Substitutions in a minibinder against a helix-turn-helix transcriptional regulator

The binder covered a patch of helix and loop on a helix-turn-helix transcriptional regulator from Enterobacteriaceae. The helical part presented a threonine and a tryptophan among positively charged side chains, and the adjoining loop presented a tyrosine, a proline and a serine.

The target sequence, possibly one domain of the protein, was: MIVSDFMDEPELFALLGKKKTAVWRLRKDHGFPNPVLTYPSRYSRKAVMKWLEEGGVNRSNNLDICTIK

The starting design, a 93-residue minibinder, was: SPAIAAGLAAGKSLEEVKDDLFDNAQSLHEEFMRNMQEYIASPSPALRRRLMRRNRELAREIRRLTREAGGREMYMEMKRNMERAMRAAEAAQ

A model of the two together, with the target as the first chain:
Amino acid sequence: MIVSDFMDEPELFALLGKKKTAVWRLRKDHGFPNPVLTYPSRYSRKAVMKWLEEGGVNRSNNLDICTIK
Amino acid sequence: SPAIAAGLAAGKSLEEVKDDLFDNAQSLHEEFMRNMQEYIASPSPALRRRLMRRNRELAREIRRLTREAGGREMYMEMKRNMERAMRAAEAAQ
Repeated sequence: MIVSDFMDEPELFALLGKKKTAVWRLRKDHGFPNPVLTYPSRYSRKAVMKWLEEGGVNRSNNLDICTIK
Repeated sequence: SPAIAAGLAAGKSLEEVKDDLFDNAQSLHEEFMRNMQEYIASPSPALRRRLMRRNRELAREIRRLTREAGGREMYMEMKRNMERAMRAAEAAQ
């Protein structure tokens, strides 16, 4: 099995424990990456993992604390 | 709103009921957009008519669900996408 550069919605929802509307809200309010392909929505695995590494919904707090502005 | 009242009577929080309505609306929007892709690719006038009839039904339901949940921003995003797809299909005819 080859790990794709893309995540579809079932994989994303399993990873995050969230569904469509929660993810839409993450995109609007918390800097979650937009889909790179649509209908169906597919996400960049790298971008999703980077968002998680940066602190997810707490990114602005973490980035403000840990970075020189 | 009858859907919100029913969900609250079933023990769901207001936020849970609204998110269920939004999840449903988003799923219908994806069906709409997939139907538009099939519409543009189809040589069959009968299939194109069926797809557009279904899409008119989907658009009505999407608006109903998002109005009940108060999701104007989400609805306007979907509406813009649906209108763009409809104009592209008209240009292809």

Helix 2 of the binder ran from target residues K20, T21 and R25 to the loop at Y39, while helix 4 faced target W24 and K28. All structures and binding outcomes here were computed, and none was measured. Each trial made one substitution in the baseline, the best design up to that point, and was compared with it.

Trial 1 made N81I in binder helix 4, where the asparagine only grazed target Y39. With N81I in place, predicted binding was far worse, and the baseline stood. The variant could not be placed reliably on the target, so its contacts were unknown. Isoleucine removes a polar amide and adds branched bulk, but so faint an original contact did not explain so large a loss.

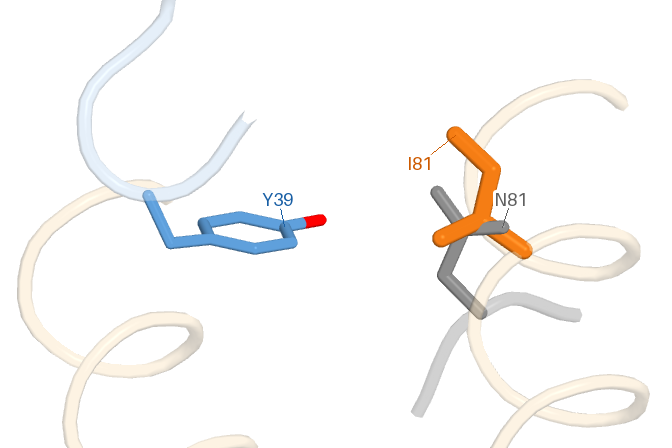
N81I is shown with target Y39, with the old side chain in gray, the new one in orange and the target residue in blue. Here and below, any dashes link polar atoms that lie close in one sampled model; only those that persist from model to model count as bonds in the text.

Trial 2 made H29K in binder helix 2, where the histidine rested against target Y39. The prediction was that H29K probably impaired binding severely, and it was dropped. No dependable bound arrangement emerged. A flat histidine ring may offer the tyrosine a packing surface that a flexible, charged lysine cannot.

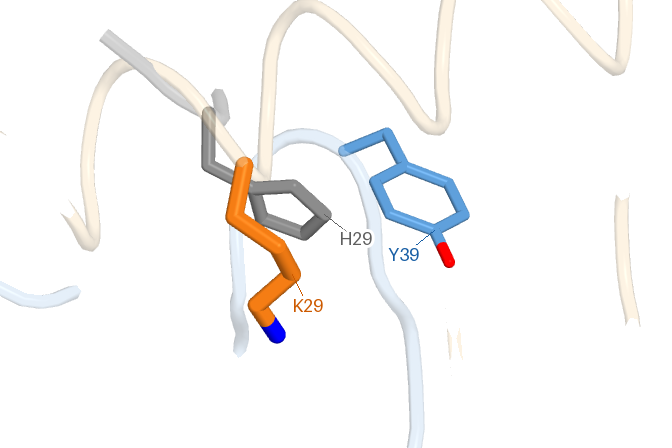
H29K is shown with target Y39.

Trial 3 made N81V, returning to the binder asparagine at the edge of target Y39. Were N81V adopted, the target would be expected to be held far more weakly, so the asparagine stayed. The binding geometry was again uncertain. Valine and isoleucine are both nonpolar and branch next to the backbone, so either lost polarity or awkward shape could have been responsible.

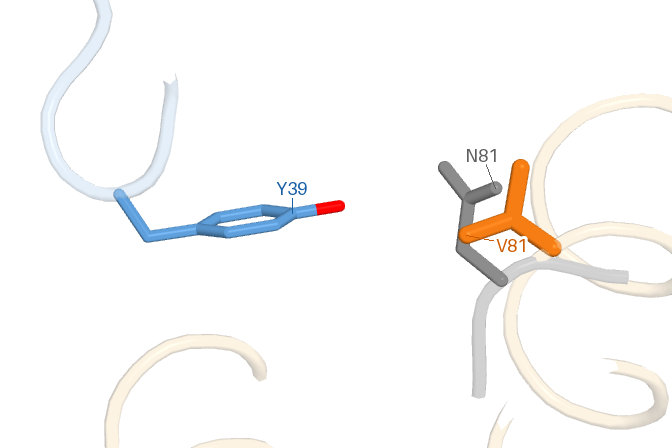
N81V is shown with target Y39.

Trial 4 made E73I in binder helix 4, where the glutamate lay against target W24. With E73I, the binder was predicted to bind far less avidly, and the baseline was unchanged. The modelled complex was too uncertain to read. Although a tryptophan might seem to invite a hydrophobic partner, this one sat near target R25 and K28, where a negative charge may have mattered.

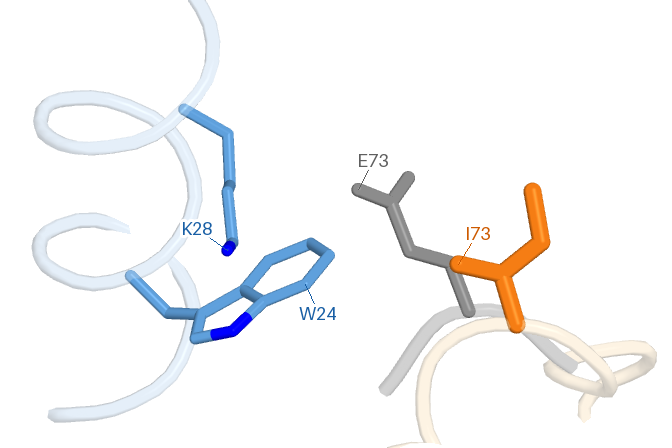
E73I is shown with target W24 and K28, with the variant laid onto the earlier design's pose.

Trial 5 made F22Y in binder helix 2, where the phenylalanine packed against target T21. With F22Y in place, computed binding was far worse, and the substitution was discarded. The tyrosine still packed against T21, so the contacts did not account for the loss. Possibly the added hydroxyl was hard to accommodate at the tip of an already large ring.

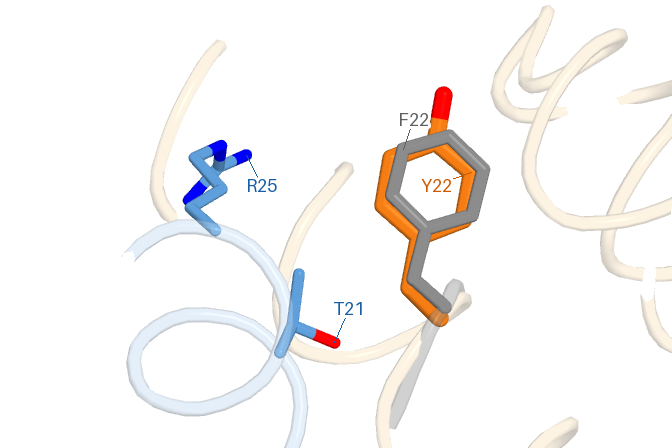
F22Y is shown with target T21 and R25.

Trial 6 made E77Y in binder helix 4, where the glutamate hydrogen-bonded to target W24 and formed a salt bridge with target K28. As modelled, E77Y probably weakened binding greatly, and it was not kept. The variant had no trustworthy placement. A carboxylate can accept a hydrogen bond from tryptophan while pairing with lysine, a double role that a bulky, neutral tyrosine was unlikely to fill.

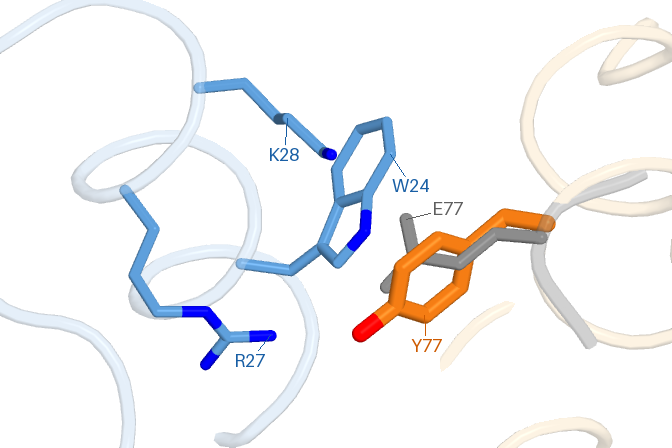
E77Y is shown with target W24, R27 and K28, with the variant laid onto the earlier design's pose.

Trial 7 made Q26L in binder helix 2, where the glutamine touched target K20 and hydrogen-bonded to target T21. If Q26L were adopted, the target was predicted to be held more tightly, and this variant became the baseline. Leucine gave up the hydrogen bond but packed against target K20, T21 and W24, and binder Q37 gained contact with target Y39. The lysine's carbon chain, the threonine's methyl group and the tryptophan ring apparently made a surface suited to a nonpolar residue.

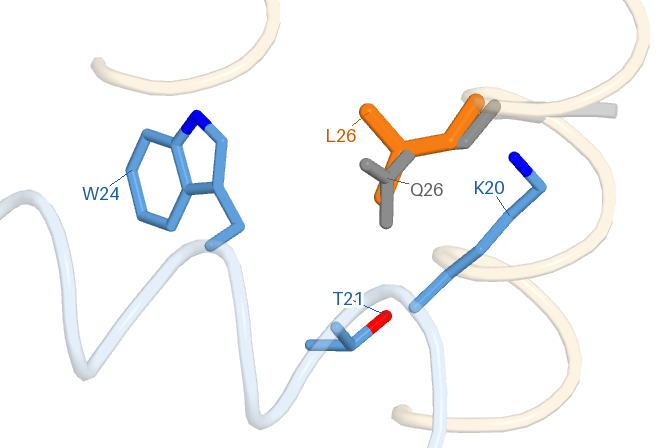
Q26L is shown with target K20, T21 and W24.

Trial 8 made E73W on the Q26L baseline, replacing the binder glutamate that lay against target W24. With E73W, the binder was expected to bind much less avidly, and the glutamate was retained. No reliable complex was obtained. An aromatic ring had done no better than isoleucine, which suggested that added hydrophobic surface could not replace the acid.

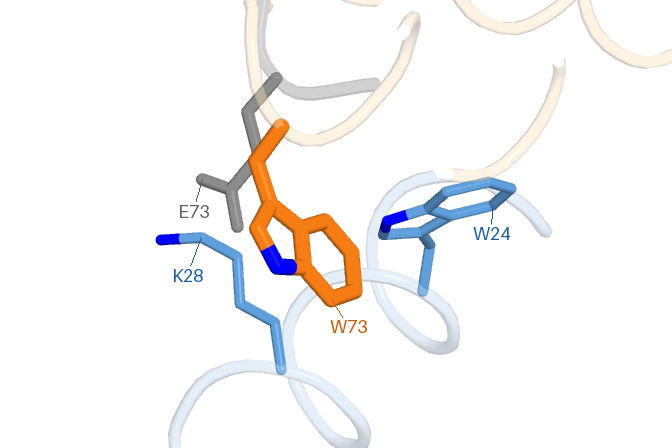
E73W is shown with target W24 and K28.

Trial 9 made E73D, exchanging the same binder glutamate beside target W24 for an acid one carbon shorter. With E73D in place, predicted binding was worse, and the baseline stood. Aspartate hardly reached W24, and binder Q37 lost its contact with target Y39. The loss was milder than with either hydrophobic residue, consistent with a position that needed both charge and reach.

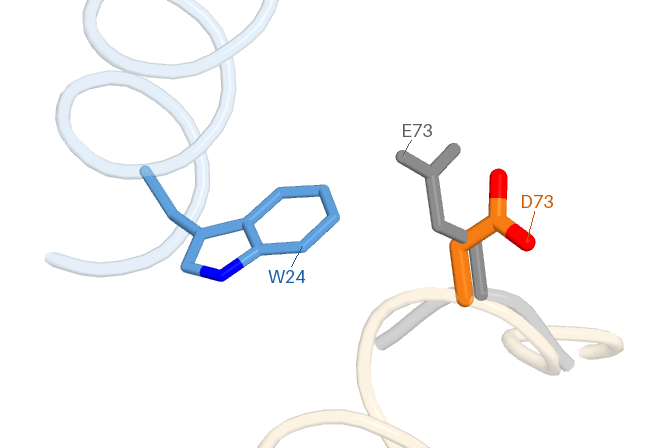
E73D is shown with target W24.

Trial 10 made H29N at the binder histidine resting on target Y39. By the prediction, H29N probably impaired binding, and it was set aside. Asparagine kept no consistent contact with the target. Taken with H29K, this suggested that polarity alone was insufficient and that the ring supplied useful packing.

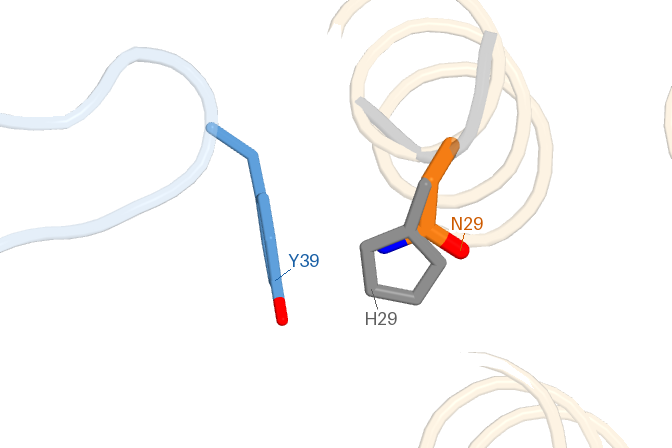
H29N is shown with target Y39.

Trial 11 made R34M in binder helix 2, where the baseline's arginine lay against target Y39. Were R34M adopted, a tighter hold on the target would be expected, and it joined Q26L in the baseline. Methionine packed against both Y39 and target P40. Binder E30 gained a hydrogen bond to the backbone of target S41, while binder Q37 lost contact with Y39. A flexible, uncharged side chain plausibly fitted the tyrosine and proline rings better than arginine did.

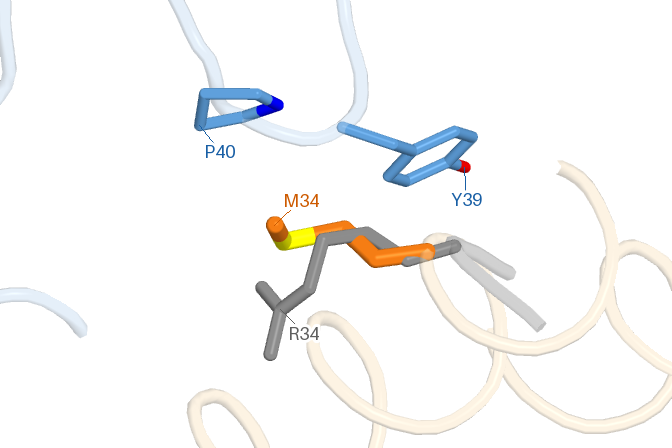
R34M is shown with target Y39 and P40.

Trial 12 made L26S at the binder leucine that touched target K20, T21 and W24. With L26S, the binder was computed to bind far less avidly, so leucine stayed. Serine reached only K20, and binder M34 lost target P40, although binder M74 picked up target T21. Serine was probably too small and polar to cover the surface that leucine had covered.

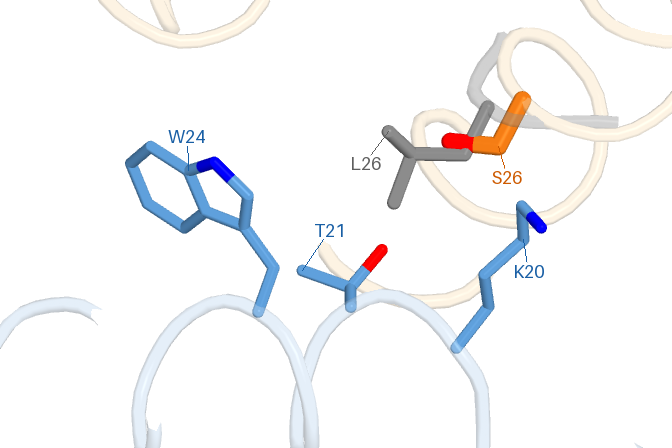
L26S is shown with target K20, T21 and W24.

Trial 13 made D19Q in binder helix 2, where the aspartate formed a salt bridge with target R25. With D19Q in place, modelled binding was worse, and the substitution was dropped. Glutamine packed against target T21, but the salt bridge was gone. That packing seemingly did not repay the lost charge pair.

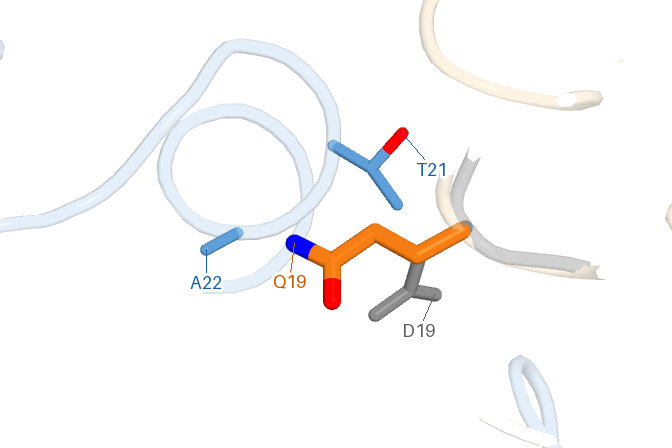
D19Q is shown with target T21 and A22, with the old binder laid onto the new pose.

Trial 14 made D23N in binder helix 2, where the aspartate was hydrogen-bonded to both the side chain and the backbone of target T21. As computed, D23N probably impaired binding severely, and the baseline was kept. Asparagine preserved the bonds to T21, added one to the backbone of target K20 and touched target K19, but binder D19 lost its salt bridge with target R25. The negative charge may have been worth more on this basic surface than the added contacts.

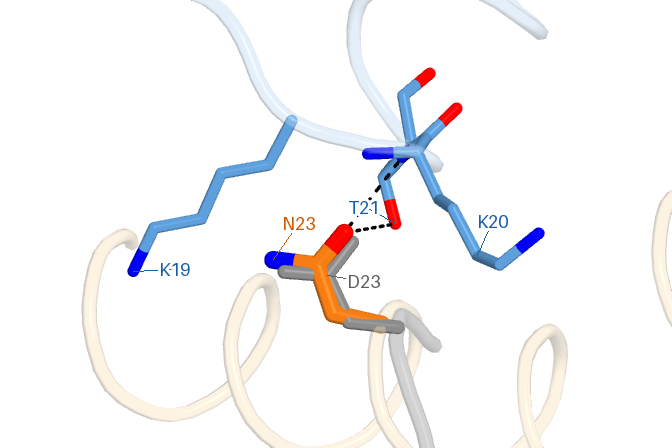
D23N is shown with target K19, K20 and T21.

Trial 15 made E30S in binder helix 2. On the target, the glutamate paired with K20, packed against Y39 and P40 and hydrogen-bonded to the S41 backbone, while lying near the like charge of E9. If E30S were adopted, the target was predicted to be held more weakly, so it was not carried forward. Serine only brushed K20 and Y39, though binder E77 gained packing against target W24. Any relief from repulsion by E9 appeared smaller than the interactions surrendered.

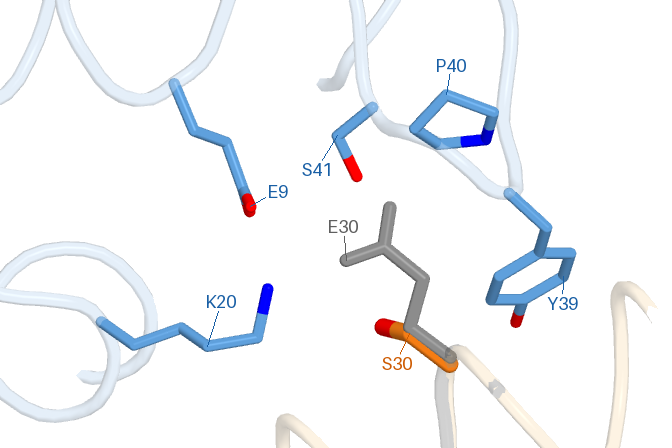
E30S is shown with target E9, K20, Y39, P40 and S41.

Trial 16 made E30R, reversing the charge of the binder residue that linked target K20 to the loop and lay near target E9. With E30R, the binder was predicted to bind far less avidly, and glutamate remained. The variant settled into no convincing position. Arginine might have paired with E9, but its bulk and repulsion from K20 were likely the larger effects.

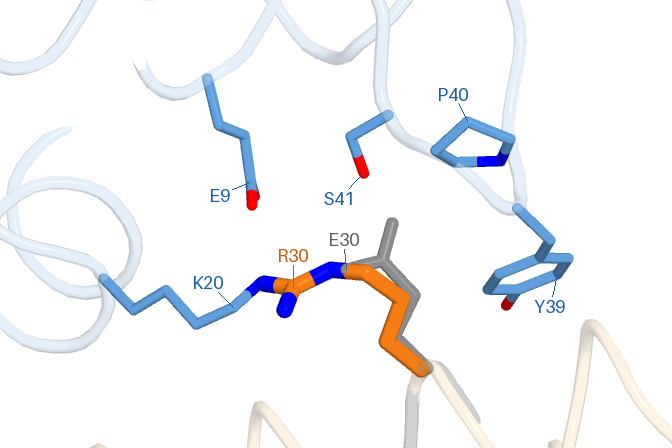
E30R is shown with target E9, K20, Y39, P40 and S41, with the variant laid onto the earlier design's pose.

Trial 17 made M33R in binder helix 2, where the methionine packed against target Y39. With M33R in place, expected binding was far worse, and the baseline stood. New contacts could not be assigned with confidence. As at binder position 34, the tyrosine's surroundings seemed to suit methionine better than a positively charged side chain.

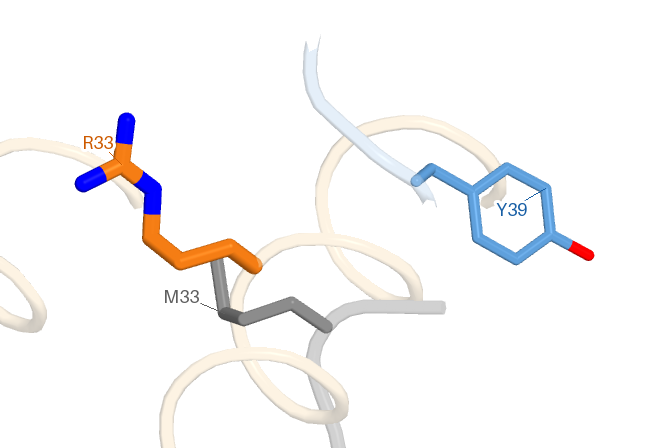
M33R is shown with target Y39.

Trial 18 made F22T at the binder phenylalanine lying against target T21. The prediction was that F22T probably improved binding, and it entered the baseline. Threonine kept the packing and added a hydrogen bond to T21, and binder D19 also came to pack against T21. A hydroxyl close to the backbone could apparently reach a partner that tyrosine's distant hydroxyl could not.

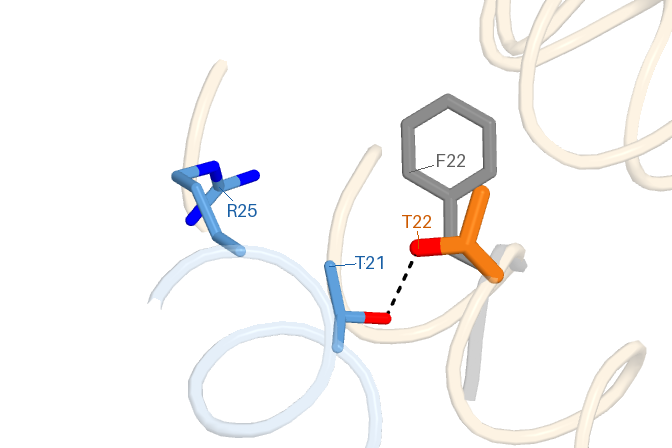
F22T is shown with target T21 and R25.

The best design overall carried F22T, Q26L and R34M. It was predicted to bind far better than the starting design, and its interface was modelled with confidence.

Its sequence was: SPAIAAGLAAGKSLEEVKDDLTDNALSLHEEFMMNMQEYIASPSPALRRRLMRRNRELAREIRRLTREAGGREMYMEMKRNMERAMRAAEAAQ

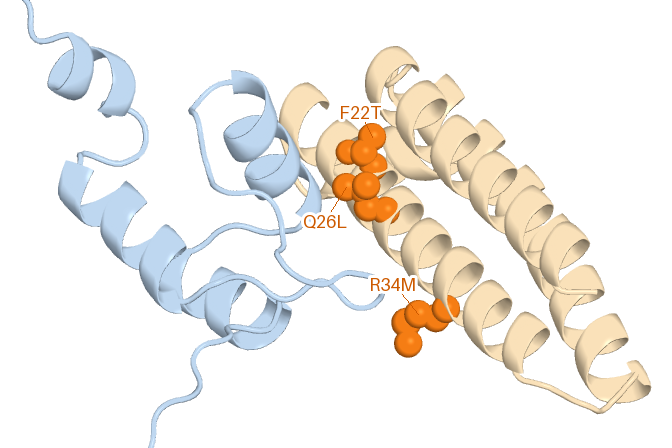
The whole final complex is shown with the target in pale blue, the binder in pale orange and the side chains changed by F22T, Q26L and R34M as orange spheres.

Along the target's helical face, the predictions favored acids on the binder: D19 opposite target R25, D23 at target T21, E30 between target K20 and the S41 backbone, E73 against target W24, and E77 bridging target W24 and K28. Among these, they favored a small hydrogen-bonding threonine at binder position 22 and a nonpolar leucine at 26, although in the final model the leucine packed only against target K20. Binder S27 and M74 touched target K20 and W24 respectively but were never varied.

At the target's Y39 and P40 loop, the predictions favored a histidine ring at binder position 29 and methionines at 33 and 34. Binder N81 and the untested Q37 added hydrogen bonds to Y39 in the final model. The changes to avoid, by these predictions, were removing or reversing the interface's negative charges, shortening the acid at 73, and placing lysine at 29, arginine at 33 or 34, tyrosine at 22, serine at 26, or isoleucine or valine at 81.